The binder covers a patch of an integrating conjugative element protein from Enterobacterales, where leucines and a methionine from strands and a helix lie beside loops offering backbone hydrogen bonds. The binder is a nanobody, and both chains are numbered sequentially. All structures and outcomes here come from prediction, with no affinity measured.

Target: SMGLPVETPEMTPGKVDDRALHLPGIGALYLVGDDPLSREWLTQHAARLKAMNAAGMVVNVKSDAGLQALQALAQGGLLSPASGTDLAVRLRLSHYPVLITETGLSQQVK

Starting nanobody: QVQLVESGGGLVQAEGSLRLSCLVSGDVPFIFYMGWYRQAPGKQREFVARINPNGGTEYADSVRGRFTISKDNSKKTLYLQMGSLQPEDTAVYYCRLSSFDSYWGQGTQVTVSS

Co-folded model of the target and the binder:
């Protein structure tokens, strides 16, 4: 087992409005789950996320099969299952998918 | 409450090698990156290398191919393997943990003699 299942009760799939952040030195991190919205989002943005060297976190996933399916969509970027509870609480974040960078968080990947 | 303690610095001759270690202790927050920075006398602190939780690495151009960053999560330790050292690598090397706040170690001196 890779420590599955991973659950983040504080977060569900949904809309994330853009918000400014000031987190110098964090690079780029994105959060997804094993739901259809996350899969569509990752398919759409995987190449850009890989180009910016963004680390992927799978914050809700039941099985290794679900994780492997997401990994296949990431175009060679690595995804790690991990609880998103600390991030959700600290950033007051309720939904994924989302990209988090030093200057903000957004569902858009520019 | 988080503490970073570097070790492994010292005096080494040119073309030599050193391995720096950074032990992380205390209530460790969420980690976006861990990395190494250095500061030579009279210069500003500069980026050397960093590693994200998924193992992705980045290096300054000046050290690419000569230095390797790695981590051992079970030992809560970050490493910097430095090879082909040159006098211009002489600096105090600092471990950094990038979280919601930045955490820095006290530094370890690396001196490369010609």
């Amino acid at each position: 087992s890779m420590g599955l299942p991973v659950e983040t009760p504080e977060m569900t799939p949904g809309k994330v409005d853009d918000r400014a952040l000031h987190l110098p030195g964090i690079g780029a991190l994105y959060l997804v789950g094993d739901d259809p919205l996350s899969r569509e989002w990752l398919t759409q943005h995987a190449a850009r996320l890989k180009a910016m060297n963004a680390a992927g976190m799978v914050v809700n996933v039941k099985s290794d099969a679900g994780l492997q399916a997401l990994q296949a969509l990431a175009q060679g970027g690595l995804l790690s299952p991990a609880s998103g509870t600390d991030l959700a609480v600290r950033l007051r974040l309720s939904h994924y998918p989302v990209l988090i960078t030093e200057t903000g968080l957004s569902q858009q990947v520019k | 409450q988080v503490q970073l303690v570097e070790s492994g610095g010292g005096l080494v001759q040119a073309e030599g090698s050193l391995r720096l270690s950074c032990l992380v202790s205390g209530d460790v927050p969420f980690i976006f990156y861990m990395g190494w920075y250095r500061q030579a006398p009279g210069k500003q602190r500069e980026f050397v290398a960093r590693i994200n939780p998924n193992g992705g690495t980045e290096y300054a151009d000046s050290v690419r191919g000569r230095f390797t960053i790695s981590k051992d999560n079970s030992k809560k330790t970050l490493y910097l393997q430095m090879g082909s050292l040159q006098p211009e690598d002489t600096a105090v090397y600092y471990c950094r943990l990038s979280s919601f706040d930045s955490y820095w170690g006290q530094g370890t001196q690396v001196t490369v003699s010609s």

Initially, the nanobody's F30, F32 and F100 gather around target L87, while its CDR2 loop lies near target N53, A55 and L78. Each step mutates the current lead, at first the starting design, and is compared with it.

## Step 1: P29S/Y33F/N54L

What follows from changing CDR1 and CDR2 together? The combination is computed to be unfavorable and is dropped. Binder P29 has no steady contact to lose, but Y33 rests against target I26 and G27, and N54 hydrogen-bonds to S80 and the backbone of G56 and L78. Leucine's side chain cannot make those bonds, though with three mutations and no reliable pose, the cause stays open.

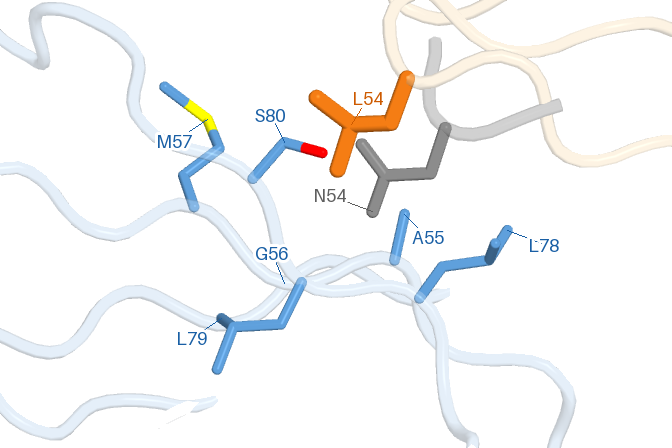
N54L near target A55, G56, L78 and S80, with the old side chain gray, the new one orange and target residues blue. The close-ups each come from a single predicted structure, whose polar contacts are dashed; only those that persist from model to model count as bonds in the text.

## Step 2: N52D

How does an acid fare at CDR2 position 52? N52D is far less likely to bind, by the model. The asparagine lies against target A55, and the aspartate variant cannot be placed confidently. The two are similar in shape, so the negative charge or the lost hydrogen-bond donor may be responsible.

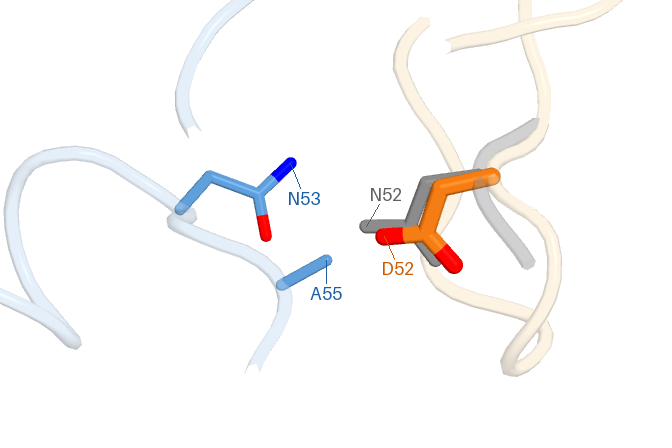
N52D, laid onto the earlier design's pose, near target N53 and A55.

## Step 3: Y33K

What does lysine do in place of this CDR1 tyrosine? It is expected to hurt. The ring's contacts with target I26 and G27 give way to a graze of G25, and the pose shifts. Binder D101 gains a salt bridge to target R90, but F32 leaves L87, N52 leaves A55, and N54 loses its bond to G56. The ring may help hold the nanobody in position.

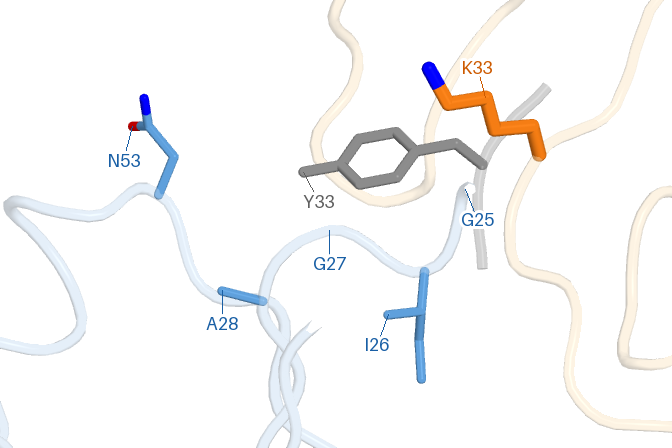
Y33K beside target G25, I26 and G27.

## Step 4: F30Y/R50I/F100L

What about one mutation in each CDR? This set is computed to be strongly unfavorable, and no trustworthy pose emerges. In the current lead, F30 meets target L29, M57 and L87, R50 only brushes G25 and G27, and F100 lies against L87, R90 and L91. Two hydrophobic contact residues change at once, but their effects cannot be separated from that of R50I.

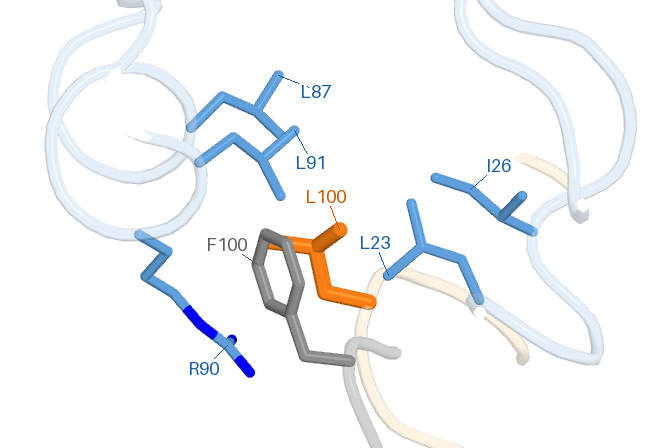
F100L near target L23, I26, L87, R90 and L91.

## Step 5: F30Y

And F30Y on its own? The model finds it less likely to bind, with its placement unresolved. Tyrosine adds a hydroxyl to a ring surrounded by target L29, M57 and L87, which offer little to satisfy a polar group. The setback is smaller than in step 4, suggesting that R50I, F100L or both add to the cost there.

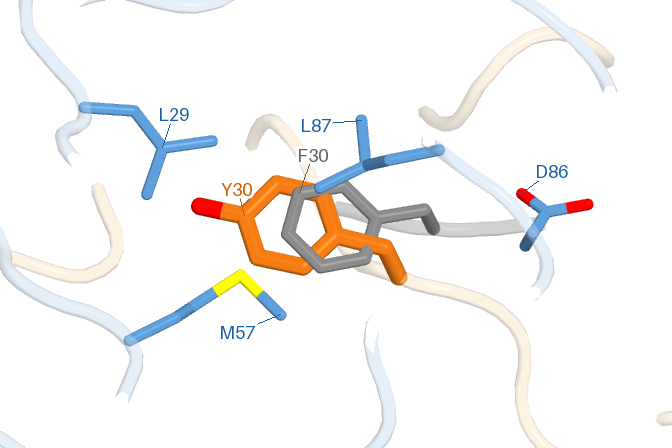
F30Y near target L29, M57, D86 and L87.

## Step 6: P53F

What happens when a CDR2 proline becomes phenylalanine? P53F is computed to be favorable and becomes the current lead. The proline makes no steady contact, whereas the new ring settles against target L29, A55 and M57. Covering these nonpolar strand residues apparently outweighs the loss of two contacts, binder Y33 with G27 and binder N52 with A55.

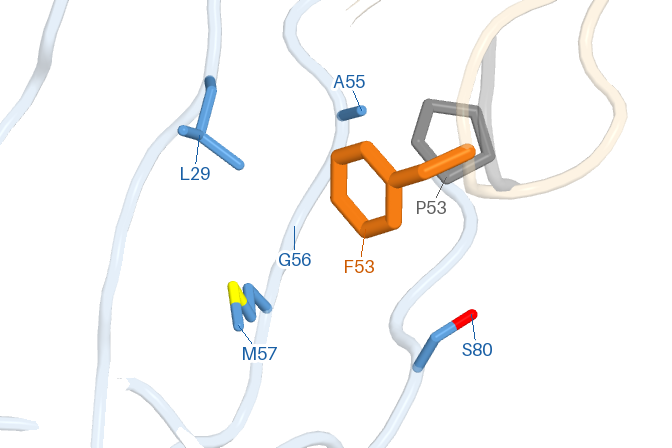
P53F beside target L29, A55 and M57.

## Step 7: P29S

How does the same lead respond to serine at CDR1 position 29? The mutation is expected to make little difference and is not kept. Proline skims target D86 and R90, while serine hydrogen-bonds to R90. A bond at the edge of the patch may gain little because water competes for both partners.

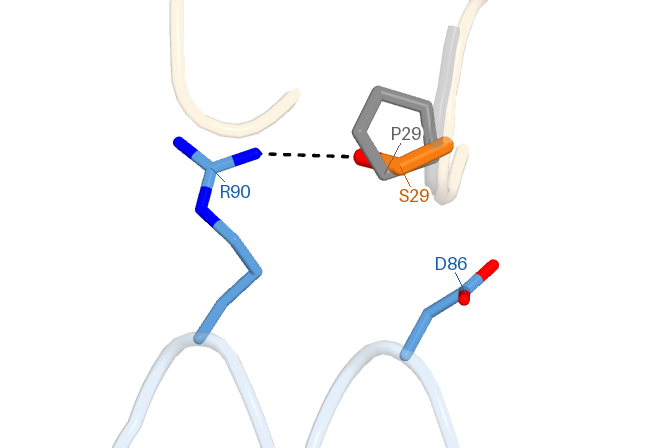
P29S near target D86 and R90.

## Step 8: F30W

What does a larger ring do at binder position 30? Tryptophan is expected to hurt. It touches target M57 and L87, just as phenylalanine does in the current lead, and binder Y33 regains G27. These contacts do not explain the decline, though the bulkier indole may fit less comfortably.

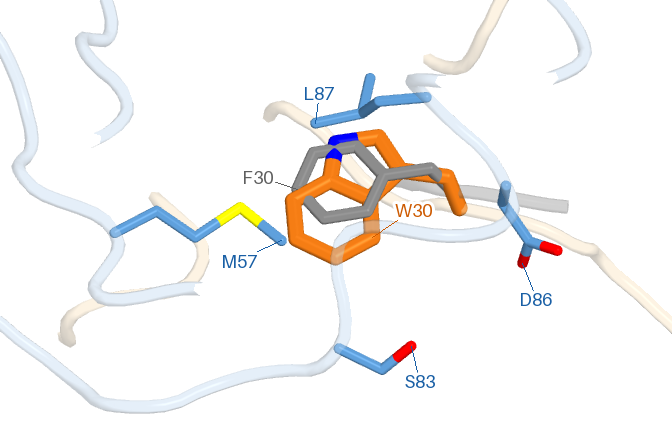
F30W beside target M57 and L87.

## Step 9: F53Y

How does tyrosine compare at CDR2 position 53? By the model, this variant is less likely to bind. The ring keeps target M57 but loses L29 and A55, while binder Y33 picks up G27 and N54 picks up A55. The hydroxyl plausibly prevents the ring from seating fully on the nonpolar surface.

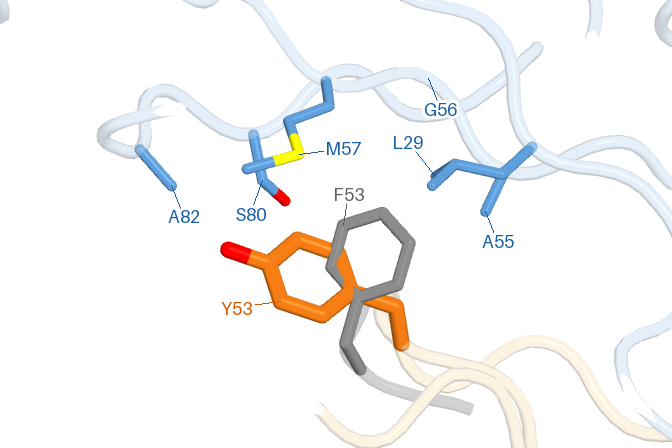
F53Y near target L29, A55 and M57.

## Step 10: V28I/P29S/N52K

What comes of two CDR1 mutations and a CDR2 lysine? Together they are computed to be about neutral, so the current lead stays. Binder residue 28 has no steady contact either way, and S29 leans on target D86. K52 trades a faint touch of A55 for hydrogen bonds to the side chain and backbone of target N53.

Elsewhere in the binder, Y33 bonds to the G25 backbone, F53 reaches G56 and N54 meets A55. However, N54 loses its G56 bond and its packing against L78, so gains and losses may cancel.

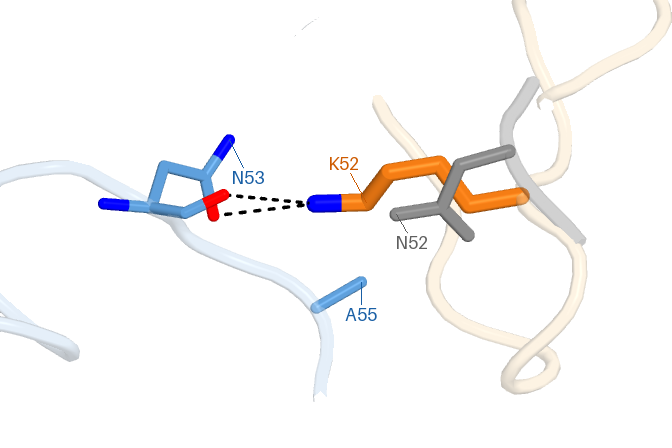
N52K near target N53 and A55.

## Step 11: F30V

What does a smaller side chain do at CDR1 position 30? F30V is computed to be unfavorable. Valine loses target M57 and L87 and only grazes D86, probably because it is too short. New contacts, binder F53 with target S80 and E58 with target N53, do not compensate.

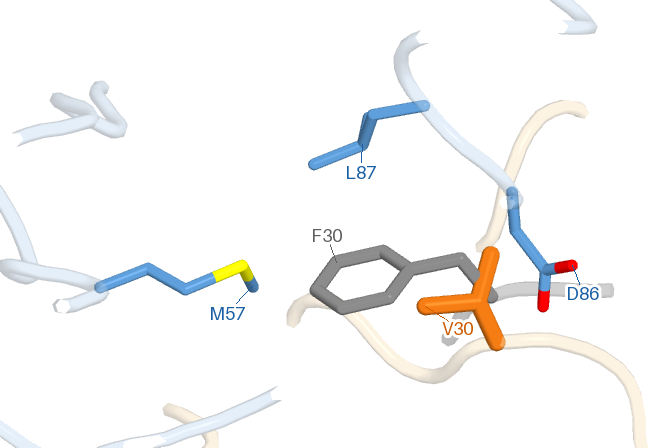
F30V near target M57, D86 and L87.

## Step 12: R50Y

How does a ring fare in place of the CDR2 arginine? R50Y is expected to hurt badly, and the model settles on no dependable pose. R50 makes only glancing contact with target G25 and G27, which does not explain so large an effect. It may support the neighboring binder loops, or tyrosine may crowd the approach.

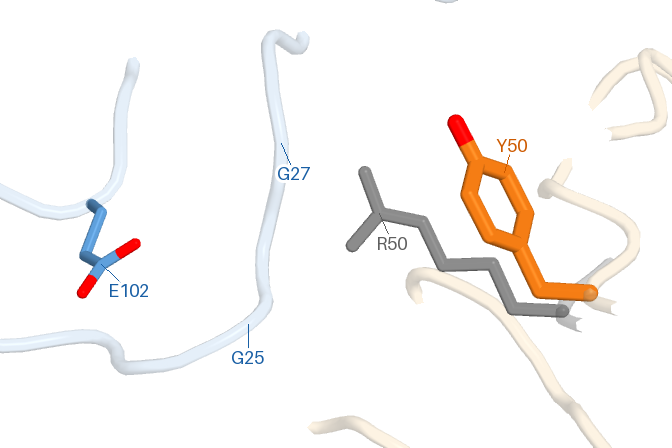
R50Y near target G25, G27 and E102.

## Step 13: Y33F/N54L/S98G

What follows from replacing a polar side chain in each CDR? The result is much less likely to bind, by the model. Binder residue 33 moves from target I26 to G25. L54 lies along A55, G56, L78 and S80 but gives up asparagine's hydrogen bonds, and G98 loses serine's hold on the G25 backbone. Binder F30 also leaves L87. The added nonpolar contact seems a poor trade for these losses, although no single mutation can be blamed.

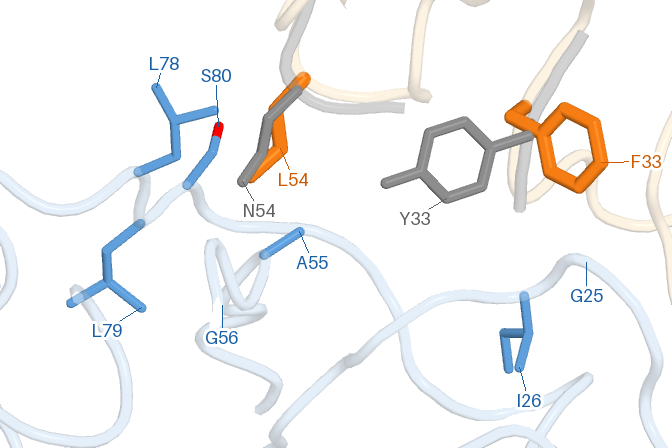
N54L and Y33F near target G25, I26, A55, G56, L78 and S80.

## Step 14: P29S/N52K/E58D

What if P29S and N52K are paired with a shorter acid in CDR2? This combination is expected to help and becomes the current lead, retaining F53. S29 just skims target D86. K52 bonds to the side chain and backbone of target N53, and D58 bonds to that same residue, where E58 has no steady contact.

As in step 10, Y33 gains the G25 backbone, F53 gains G56, and N54 gains A55 while losing its G56 bond. This time N54 stays against L78. The extra bonding around target N53 is a plausible source of the gain, but this variant also lacks step 10's V28I, so E58D is not isolated.

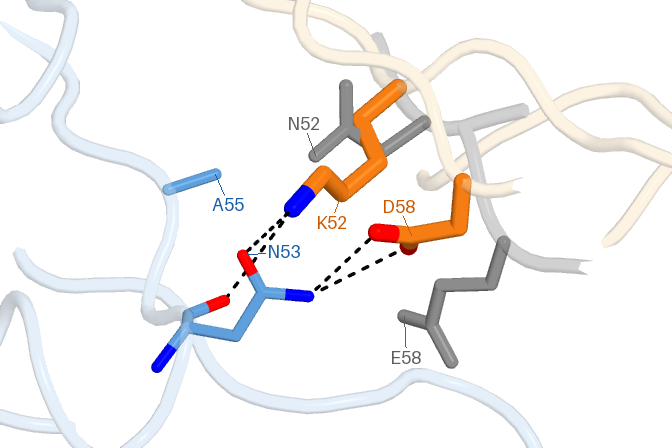
N52K and E58D near target N53 and A55.

## Step 15: F30K/F32W/F53Y

What happens when three phenylalanines in CDR1 and CDR2 change together? The set is computed to be highly unfavorable, leaving the pose uncertain. In the current lead, F30 covers target M57 and L87, F32 covers I26, L29 and L87, and F53 covers L29, A55, G56 and M57. Adding charge, bulk and a hydroxyl probably disrupts this hydrophobic center, though the individual shares are unknown.

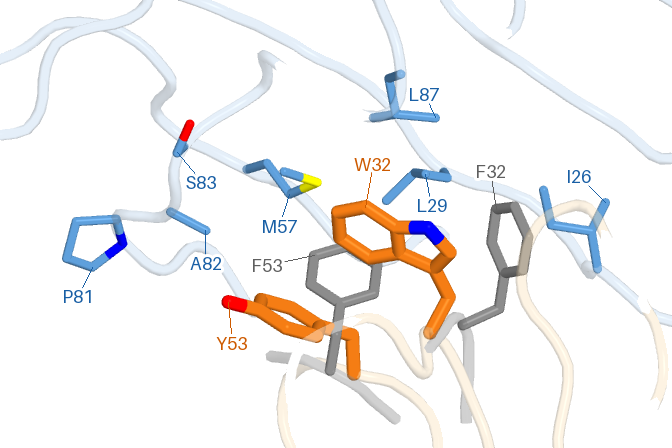
F53Y and F32W near target I26, L29, M57 and L87.

## Step 16: Y33L

How does leucine compare with tyrosine at CDR1 position 33? It is expected to hurt a great deal. Leucine still touches target I26 but loses the hydrogen bond to the G25 backbone. Together with Y33K, this suggests that neither a flexible charged chain nor a plain hydrophobic one replaces the ring and its hydroxyl.

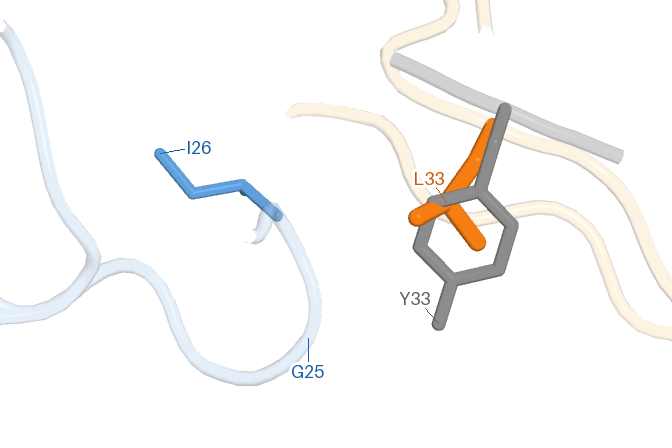
Y33L beside target G25 and I26.

## Step 17: Y33F/R96Y/F100D

What about a CDR1 mutation combined with two in CDR3? The model rates this variant far less likely to bind and cannot place it reliably. Y33F removes the hydroxyl available to bond with target G25, and R96Y replaces a residue that only brushes G25. F100D puts a short acid where a ring meets L23, L87, R90 and L91. That looks costly among leucines, even with R90 nearby, but it is not tested alone.

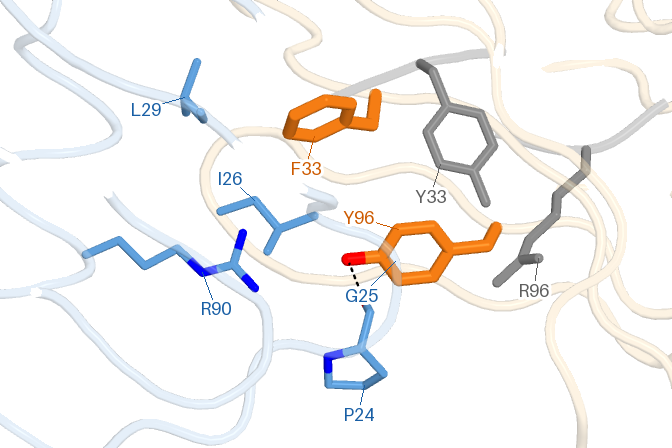
Y33F and R96Y near target P24, G25, I26 and R90.

## Step 18: F53S

What does a small polar residue do at CDR2 position 53? F53S is computed to be very unfavorable, with no convincing pose. Serine cannot span target L29, A55, G56 and M57 as phenylalanine does. With proline and tyrosine also trailing phenylalanine, this position appears to need both size and nonpolar character.

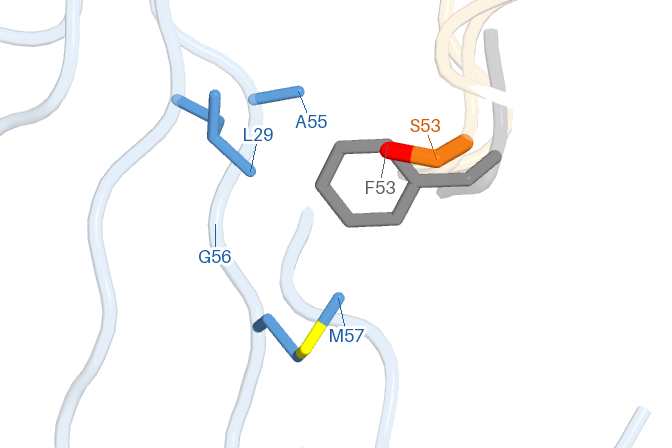
F53S, laid onto the earlier design's pose, near target L29, A55, G56 and M57.

## The resulting design

The best design is the lead from step 14, carrying P29S/N52K/P53F/E58D. It is predicted to be far more likely to bind than the start, although its modelled interface is only moderately confident.

Final nanobody: QVQLVESGGGLVQAEGSLRLSCLVSGDVSFIFYMGWYRQAPGKQREFVARIKFNGGTDYADSVRGRFTISKDNSKKTLYLQMGSLQPEDTAVYYCRLSSFDSYWGQGTQVTVSS

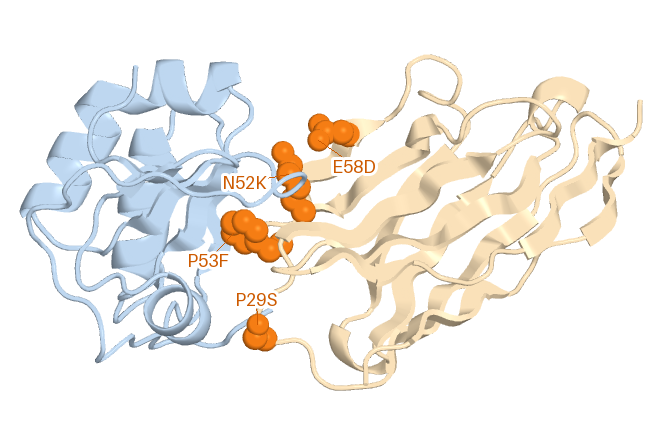
The whole final complex, with the target pale blue, the binder pale orange and side chains that differ from the start as orange spheres.

## What this target wants

The predictions favor a cluster of phenylalanines over the target's hydrophobic patch: binder F30 on M57 and L87, F53 on L29, A55, G56 and M57, F32 on I26, L29 and L87, and F100 on L23, L87, R90 and L91. Support is strongest at 30 and 53, since 32 and 100 change only in combinations.

Around that center, they favor hydrogen-bonding side chains: binder Y33 and S98 for the G25 backbone, N54 for the L78 backbone, and K52 with D58 for target N53. Apart from Y33, these also rest on combined mutations. Binder position 29 accepts proline or serine.

The predictions argue against tyrosine, tryptophan or valine at binder position 30, tyrosine or serine at 53, lysine or leucine at 33, and aspartate at 52. They also favor keeping R50 over tyrosine, despite its slight contact with the target.